# Side-chain swaps in an antibody Fv against HPr

The target is the phosphocarrier protein HPr from Actinomycetes.

Target sequence: MAQRRVTVESEVGLHARPAALFVEAAAKGGGEVTVAKGEGTPVSAKSILAVMGLDVRKGDEIVISADGEDAEELLGRLVEIANAG

Starting Fv, with each chain numbered sequentially: VH: EVQLVQSGAEVKKPGESLKISCKGSGYNLADSFFGWVRQMPGKGLEWMGMIFLLDSSTYYSEKFKVQVTISADKSISTAYLQWSSLKASDTAMYYCARELVVFEKGFQYWGQGTLVTVSS VL: DIVMTQTPLSLSVTPGQPASISCRSSQSLYYSYLHDKLHWYLQKPGQSPQLLIYEVSSRASGVPDRFSGSGSGTDFTLKISRVEAEDVGVYYCMQETLKIDTFGQGTKVEIK

Predicted structure:
């Protein structure tokens, strides 16, 4: 289990195309991948409905957690997508 | 088994409004982008914009942003392209195309096209 | 908006000979996840466009192995190792970005 805390820099937050790219990358992960808004309850990062339901906006903090062999590489990609702006 | 079926050809006069449609069929379309592509007679493809069916978020090419409206009705898996006032320069073939959110591979599915002719 | 420039715009090829089409973007992409979001489409005469190559180098279902794609950064290439009569049409590259997608101008391929 690896974790990253990141401030979202995307102008639209984690919605629309940024959310789609985030979920696409997370879905390629071999283990569990979750995302939480601040101290909130984590949801599956592999579900577009769940990710968009967090209502993450520019400037919000999220906590991304991943397990599996590729967790650190996957977290790096997910942070990059969340920072895209 | 995915199909995109567009509304039929239109013959219009300048100043008239128009709304054309693209209906998707097949499995789970809610997590799709529907894009609109213009092809003027004898010209290349131009990306106009797209809509994410799930939340109706829309993206436009700067060229088309104030010229058309893209909308959708997710309950019937249909995207729309709309003009409030047509110009002769809007005469073109209009394609819809679809890409998936997950495992996105560009526009895998294309409609048959809708020919719009605007002449006085 | 990014501009995608294709060269050549027109190509006349003897059957069985190779063809090569270049696609260049007007600016580099900063984000690594966008580097492979470059696709190629073929529009045969009288037909809707069809996906040919996705993500730079992957062939779409049913596309013969005489088609190959390559490139990185701002420069991408589509190659046809041996052009056949069924390959005539207009070839387009398309780049995805965060908010918009952009087609190249197209390259018309004909048999001479």
């Amino acid at each position: 289990m690896a974790q990253r805390r990141v401030t979202v820099e995307s102008e639209v937050g984690l919605h629309a195309r940024p959310a789609a790219l985030f979920v696409e990358a997370a879905a390629k992960g071999g283990g569990e991948v979750t995302v939480a808004k601040g101290e909130g309850t984590p949801v599956s990062a592999k579900s577009i409905l769940a990710v968009m339901g967090l209502d993450v906006r520019k400037g919000d903090e999220i906590v991304i957690s991943a397990d599996g062999e590729d967790a650190e590489e996957l977290l790096g990609r997910l942070v990059e997508i969340a920072n895209a702006g | 088994e995915v199909q995109l079926v567009q509304s039929g050809a239109e013959v219009k006069k300048p100043g008239e409004s128009l709304k054309i449609s693209c209906k998707g069929s097949g499995y789970n379309l809610a997590d799709s982008f529907f894009g609109w592509v213009r092809q003027m007679p004898g010209k290349g493809l131009e990306w106009m914009g797209m809509i994410f069916l799930l939340d109706s978020s829309t993206y436009y090419s700067e060229k088309f942003k104030v010229q058309v409206t893209i909308s959708a009705d997710k309950s019937i898996s249909t995207a729309y392209l709309q003009w409030s006032s047509l110009k002769a320069s809007d005469t073109a073939m209009y394609y819809c195309a679809r890409e998936l959110v997950v495992f996105e591979k560009g526009f895998q599915y294309w409609g048959q096209g809708t020919l719009v002719t605007v002449s006085s | 908006d990014i501009v995608m420039t294709q060269t050549p715009l027109s190509l006349s090829v003897t059957p069985g000979q190779p063809a090569s089409i270049s696609c260049r973007s007007s600016q580099s992409l900063y984000y690594s996840y966008l580097h492979d979001k470059l696709h190629w489409y073929l529009q045969k005469p009288g037909q809707s466009p069809q996906l040919l190559i996705y993500e730079v180098s992957s062939r779409a279902s049913g596309v013969p192995d005489r088609f190959s794609g390559s490139g990185s950064g701002t420069d991408f290439t589509l190659k046809i190792s041996r052009v056949e009569a069924e390959d005539v049409g207009v070839y387009y590259c398309m780049q995805e970005t965060l908010k918009i997608d952009t087609f190249g101008q197209g390259t018309k391929v004909e048999i001479k």

Every structure here is computed, and each verdict on binding comes from assessing those models rather than from measurement.

## 1. Heavy-chain Asp31Glu

Heavy-chain Asp31, in CDR-H1, only grazes the target's Ile48. The Asp31Glu form of the binder is predicted to grip the target more tightly.

Glutamate keeps the charge and adds a methylene, and that reach probably explains why it now rests against Ile48. Elsewhere, heavy-chain Val101 meets target Val23 and light-chain Asp36 pairs with target Lys28, while heavy-chain Glu99 loses its salt bridge to target Arg17, so the effect may not be purely local. This variant becomes the working design.

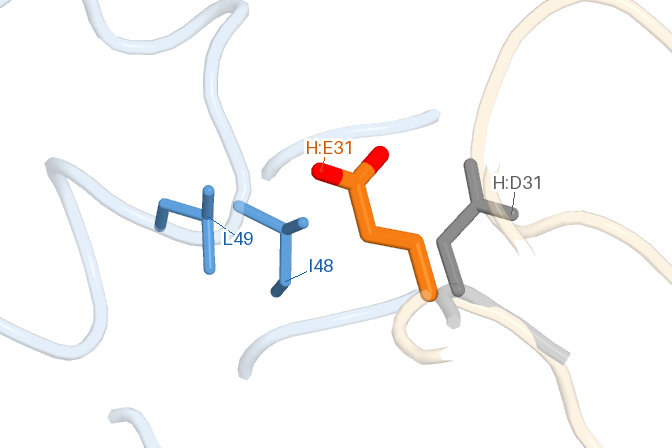
Heavy-chain Asp31Glu beside target Ile48 and Leu49, with the old side chain gray, the new one orange and target residues blue. In every panel, a dashed line is a polar contact in that particular model; only those that persist from model to model count as bonds in the text.

## 2. Heavy-chain Met50Asp

Heavy-chain Met50, in CDR-H2, lies against the target's Arg17. The modelled interaction made by the Met50Asp variant keeps roughly the strength of the working design.

Asp50 forms a salt bridge with Arg17, but light-chain Glu96 loses its own, and heavy-chain Tyr59 loses a hydrogen bond to that arginine's backbone. The gains and losses seem to cancel. Met50 stays.

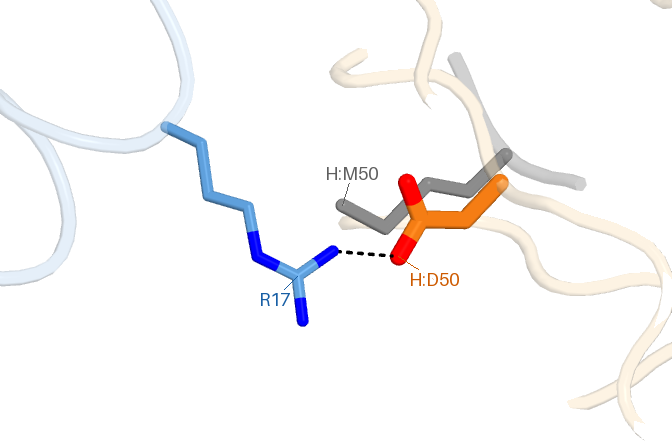
Heavy-chain Met50Asp with target Arg17.

## 3. Heavy-chain Asp55Phe

Heavy-chain Asp55, also in CDR-H2, touches the target's Met52. Here is the call for Asp55Phe: predicted binding is sharply down.

The variant cannot be placed reliably on the target, so there are no new contacts to interpret. A large ring may simply fit poorly where a small polar group sits. Asp55 is retained.

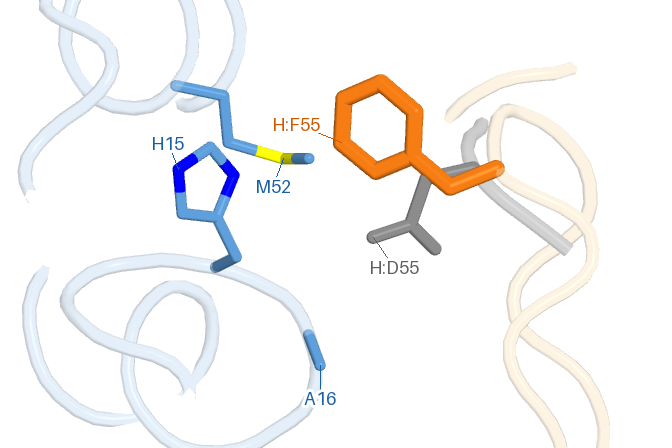
Heavy-chain Asp55Phe, laid onto the working design's pose, near target His15, Ala16 and Met52.

## 4. Light-chain Ser32Asp

Light-chain Ser32, in CDR-L1, hydrogen-bonds to the target's Glu80 through both backbone and side chain. When introduced into this binder, Ser32Asp is expected to impair binding.

Both bonds disappear, and Asp32 sits near another acid, target Glu73. The likely problem is that a hydrogen-bond donor has become a negative charge facing an acidic patch. The swap is dropped.

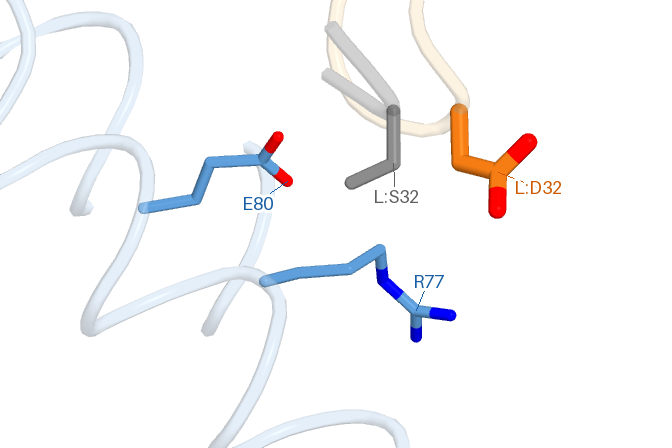
Light-chain Ser32Asp with target Arg77 and Glu80.

## 5. Light-chain Tyr33Phe

Light-chain Tyr33, in CDR-L1, nestles among the target's helical residues Leu21, Glu80 and Ile81 and the nearby Ala84. Against the target, Tyr33Phe makes for a far better binder in the prediction.

Phe33 gives up Leu21, keeps the others, and both leans on target Arg77 and hydrogen-bonds to it through its own backbone. Light-chain Tyr31 gains contact with target Ala84 and a hydrogen bond to the backbone of target Gly85. Burying a hydroxyl without a partner is costly, so removing it plausibly lets the ring and its loop settle better. The swap joins the working design.

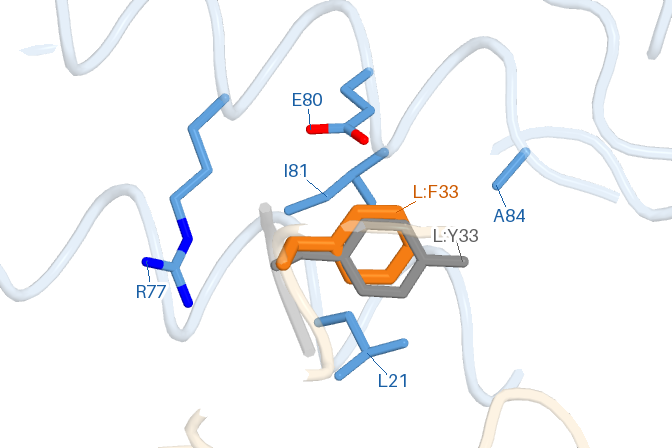
Light-chain Tyr33Phe among target Leu21, Arg77, Glu80, Ile81 and Ala84.

## 6. Light-chain Thr97Gly

Light-chain Thr97, in CDR-L3, uses its backbone to hydrogen-bond with the target's Arg17. Introduced into this binder, Thr97Gly is an essentially neutral change for computed binding.

Gly97 hardly reaches Arg17, while light-chain Lys37 picks up contact with target Leu21. The arginine has other partners, which may make this bond dispensable. The working design keeps Thr97.

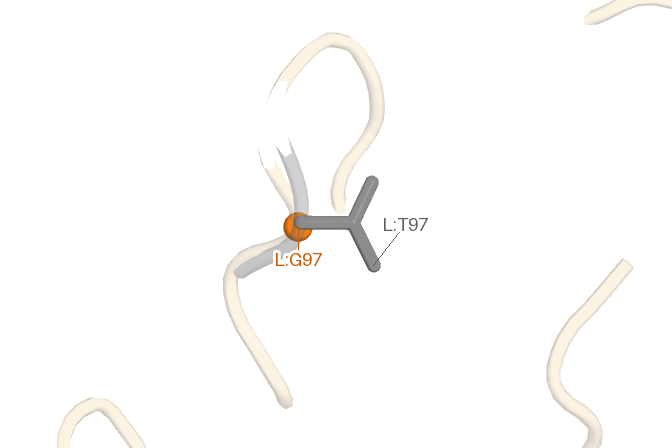
Light-chain Thr97Gly, with no target residue near enough to be drawn.

## 7. Heavy-chain Met50Tyr

Heavy-chain Met50, still resting on the target's Arg17, now becomes tyrosine. The Met50Tyr form is predicted to hold the target less tightly.

Tyr50 both touches Arg17 and hydrogen-bonds to it, so the local contacts do not explain the decline. The rigid ring may crowd the site and nudge its surroundings; heavy-chain Glu31 does lose contact with target Leu49. The swap is set aside.

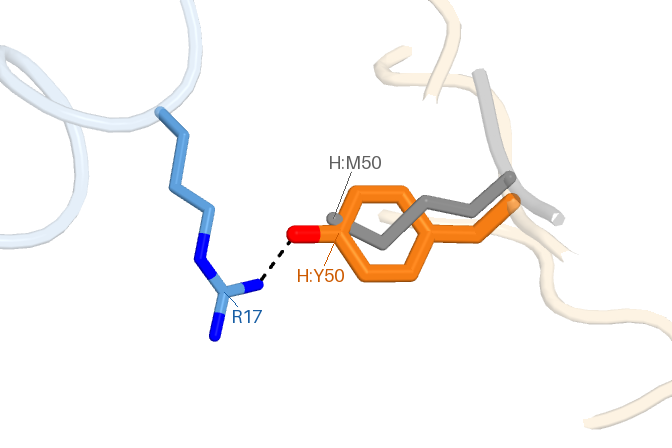
Heavy-chain Met50Tyr with target Arg17.

## 8. Light-chain Phe33Asn

Light-chain Phe33 lies across the target's Arg77, Glu80, Ile81 and Ala84. The modelled interaction made by the Phe33Asn variant loses a great deal of strength against the working design.

Asn33 merely brushes Glu80 and Ile81. The heavy chain loosens too, as its Phe52, Val101 and Val102 lose target Ile48, Val23 and Ala27, respectively. A small polar amide apparently cannot replace the broad nonpolar face of the ring, which may help seat the whole Fv. Phe33 remains.

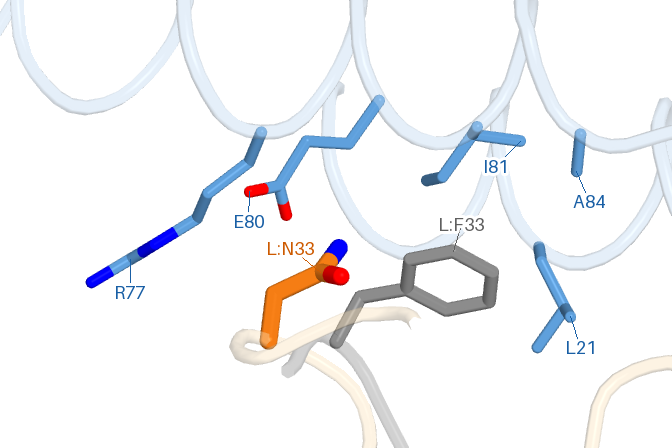
Light-chain Phe33Asn among target Leu21, Arg77, Glu80, Ile81 and Ala84.

## 9. Heavy-chain Asp55Phe

In the current working design, heavy-chain Asp55 touches target Met52 and also hydrogen-bonds to the backbone of target Ala16. The call for Asp55Phe in this setting is that predicted binding is far down.

Phe55 still meets Met52, but its ring cannot make the hydrogen bond. Its heavy-chain neighbors suffer as well: Leu54 leaves Met52, Ser57 leaves Ala16, and Tyr59 loses its bond to the backbone of target Arg17. Together with step 3, this suggests that the small aspartate helps position CDR-H2. It stays in place.

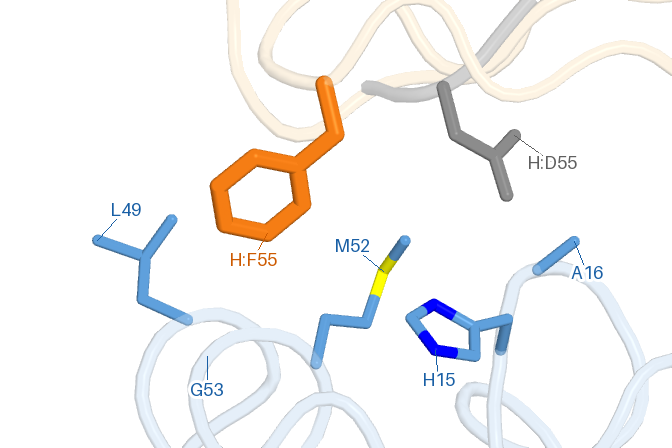
Heavy-chain Asp55Phe with target His15, Ala16, Leu49, Met52 and Gly53.

## 10. Heavy-chain Leu54Arg

Heavy-chain Leu54, in CDR-H2, covers a helical patch formed by the target's Ile48, Leu49 and Met52. Placed in this binder, Leu54Arg impairs computed binding.

Arg54 keeps Leu49 and Met52 but loses Ile48, and heavy-chain Glu31 slips off Leu49. The probable cost is bringing a charged group, which prefers water, against a hydrophobic surface. Leu54 is kept.

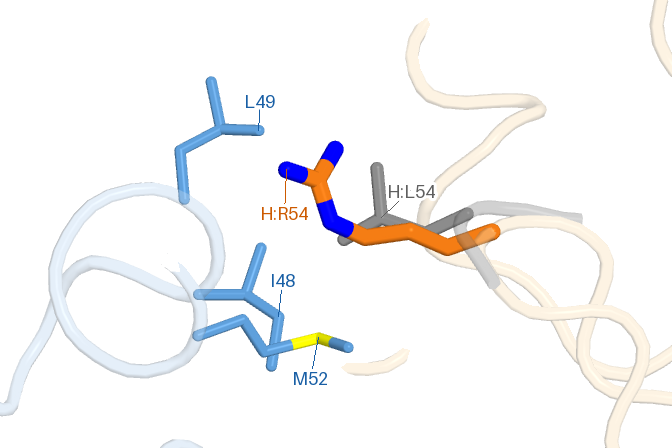
Heavy-chain Leu54Arg with target Ile48, Leu49 and Met52.

## 11. Light-chain Asp36Glu

Light-chain Asp36, in CDR-L1, forms a salt bridge with the target's Arg77. Against this target, Asp36Glu is expected to make for a worse binder.

Glu36 finds no lasting partner, and the Fv shifts, taking heavy-chain Glu31 and Phe52 away from target Ile48. The charge is unchanged, so length is the likely cause. The same extension that adds reach in step 1 seems here to upset an existing pair. The swap is not carried forward.

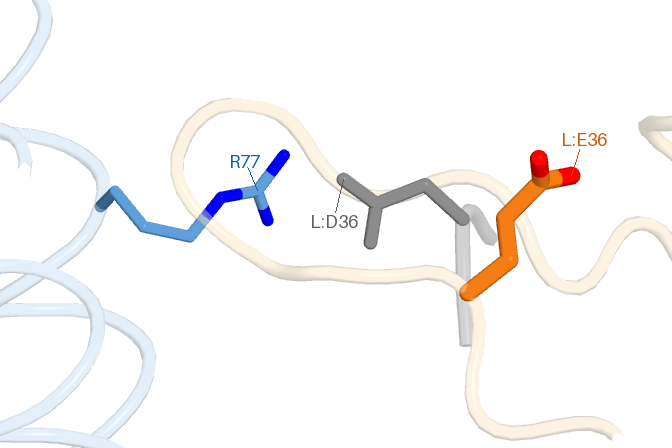
Light-chain Asp36Glu with target Arg77.

## 12. Light-chain Asp101Phe

Light-chain Asp101, in CDR-L3, forms a salt bridge with the target's Arg17. Introduced into this binder, Asp101Phe is a predicted improvement for binding.

Phe101 lies against Arg17, which gains a hydrogen bond from the backbone of light-chain Leu98 and largely parts from heavy-chain Met50. Aromatic rings pair well with arginine's flat, positive head, and light-chain Glu96 still supplies a countercharge, so a ring may be worth more here than another acid. The working design takes up the swap.

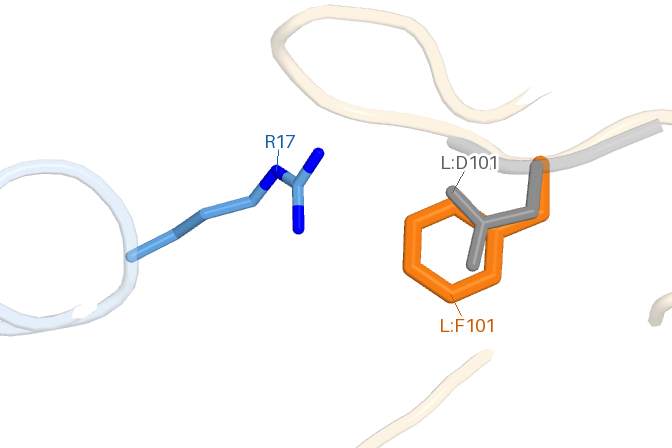
Light-chain Asp101Phe with target Arg17.

## 13. Light-chain Lys37Val

Light-chain Lys37, in CDR-L1, touches the target's Leu21 and makes a salt bridge with its Glu24. The Lys37Val form is predicted to grip the target far less tightly.

No trustworthy pose emerges, so any explanation rests on what is removed. Valine is short and uncharged, and probably leaves Glu24 less well compensated beside the acidic light-chain Glu55. Lys37 stays.

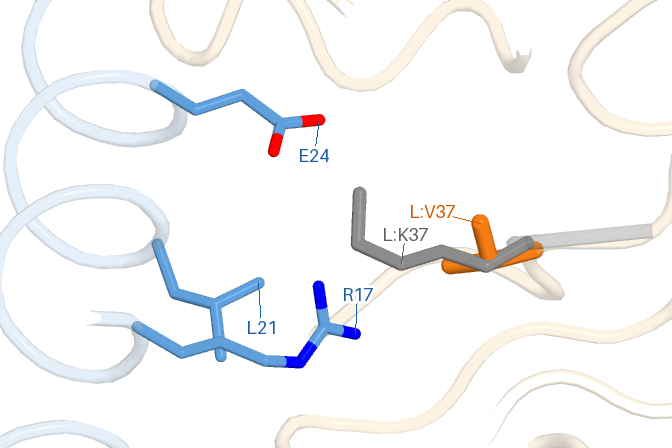
Light-chain Lys37Val, laid onto the working design's pose, near target Arg17, Leu21 and Glu24.

## 14. Heavy-chain Leu54Val

Heavy-chain Leu54, still in contact with target Ile48, Leu49 and Met52, now becomes valine. The modelled interaction made by the Leu54Val variant is about as strong as that of the working design.

Val54 retains Leu49 and Met52 and loses Ile48, just as arginine does. The comparison suggests that nonpolar character matters more at this position than reaching Ile48. The working design continues with Leu54.

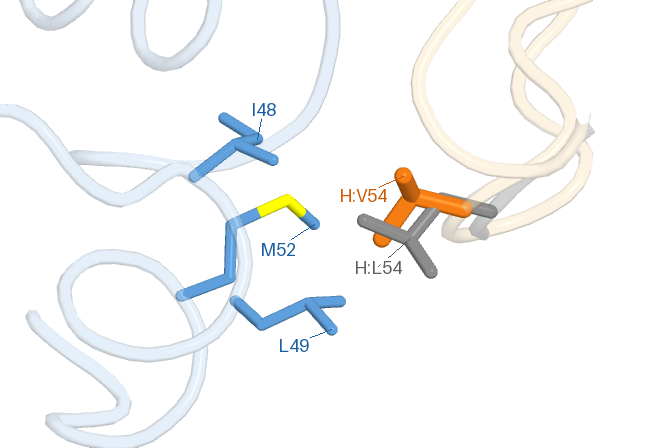
Heavy-chain Leu54Val with target Ile48, Leu49 and Met52.

## 15. Heavy-chain Met50Trp

Heavy-chain Met50 now makes only glancing contact with the target's Arg17. For Met50Trp, the call is that computed binding is steeply down.

The model gives no dependable placement from which to read contacts. With aspartate tolerated and tyrosine unfavorable on earlier backgrounds, a shortage of room is the simplest inference. The swap is left out.

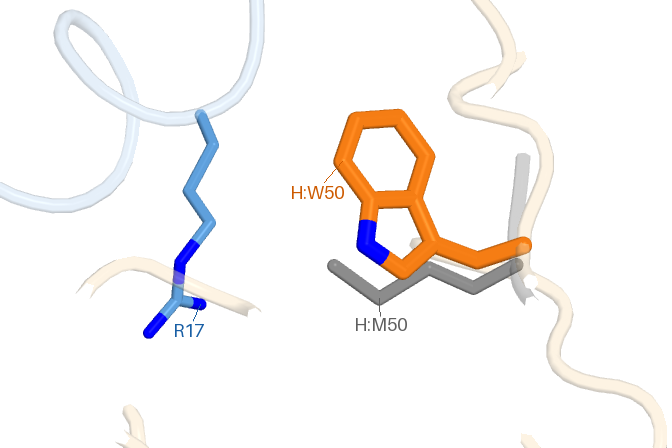
Heavy-chain Met50Trp, laid onto the working design's pose, near target Arg17.

## What HPr wants from a binder

The best design of the series carries heavy-chain Asp31Glu and light-chain Tyr33Phe/Asp101Phe. It is predicted to bind far better than the starting Fv, and its interface is modelled with confidence.

Final sequence: VH: EVQLVQSGAEVKKPGESLKISCKGSGYNLAESFFGWVRQMPGKGLEWMGMIFLLDSSTYYSEKFKVQVTISADKSISTAYLQWSSLKASDTAMYYCARELVVFEKGFQYWGQGTLVTVSS VL: DIVMTQTPLSLSVTPGQPASISCRSSQSLYYSFLHDKLHWYLQKPGQSPQLLIYEVSSRASGVPDRFSGSGSGTDFTLKISRVEAEDVGVYYCMQETLKIFTFGQGTKVEIK

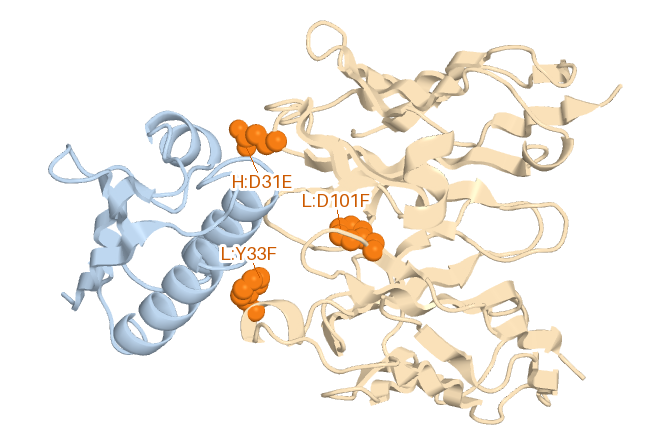
The whole final complex, with the target pale blue, the binder pale orange and side chains that differ from the start as orange spheres.

On the target surface formed by Arg77, Glu80, Ile81 and Ala84, the predictions favor a nonpolar ring at light-chain 33, with phenylalanine well ahead of tyrosine or asparagine. Around it they favor a small hydrogen-bond donor at light-chain 32, the shorter acid at light-chain 36, and a long positive side chain at light-chain 37 to meet target Glu24.

At target Arg17, they favor a ring at light-chain 101 alongside the acidic light-chain Glu96. Heavy-chain 50 accepts methionine or aspartate, and light-chain 97 tolerates glycine. At the target's hydrophobic Ile48, Leu49 and Met52, they favor the reach of glutamate at heavy-chain 31 and an aliphatic residue at heavy-chain 54, with heavy-chain Asp55 bonding to the backbone of nearby target Ala16.

The changes to avoid, by these predictions, are bulky rings at heavy-chain 50 or 55, a positive charge at heavy-chain 54, an acid at light-chain 32, a longer acid at light-chain 36, and loss of either the ring at light-chain 33 or the lysine at light-chain 37.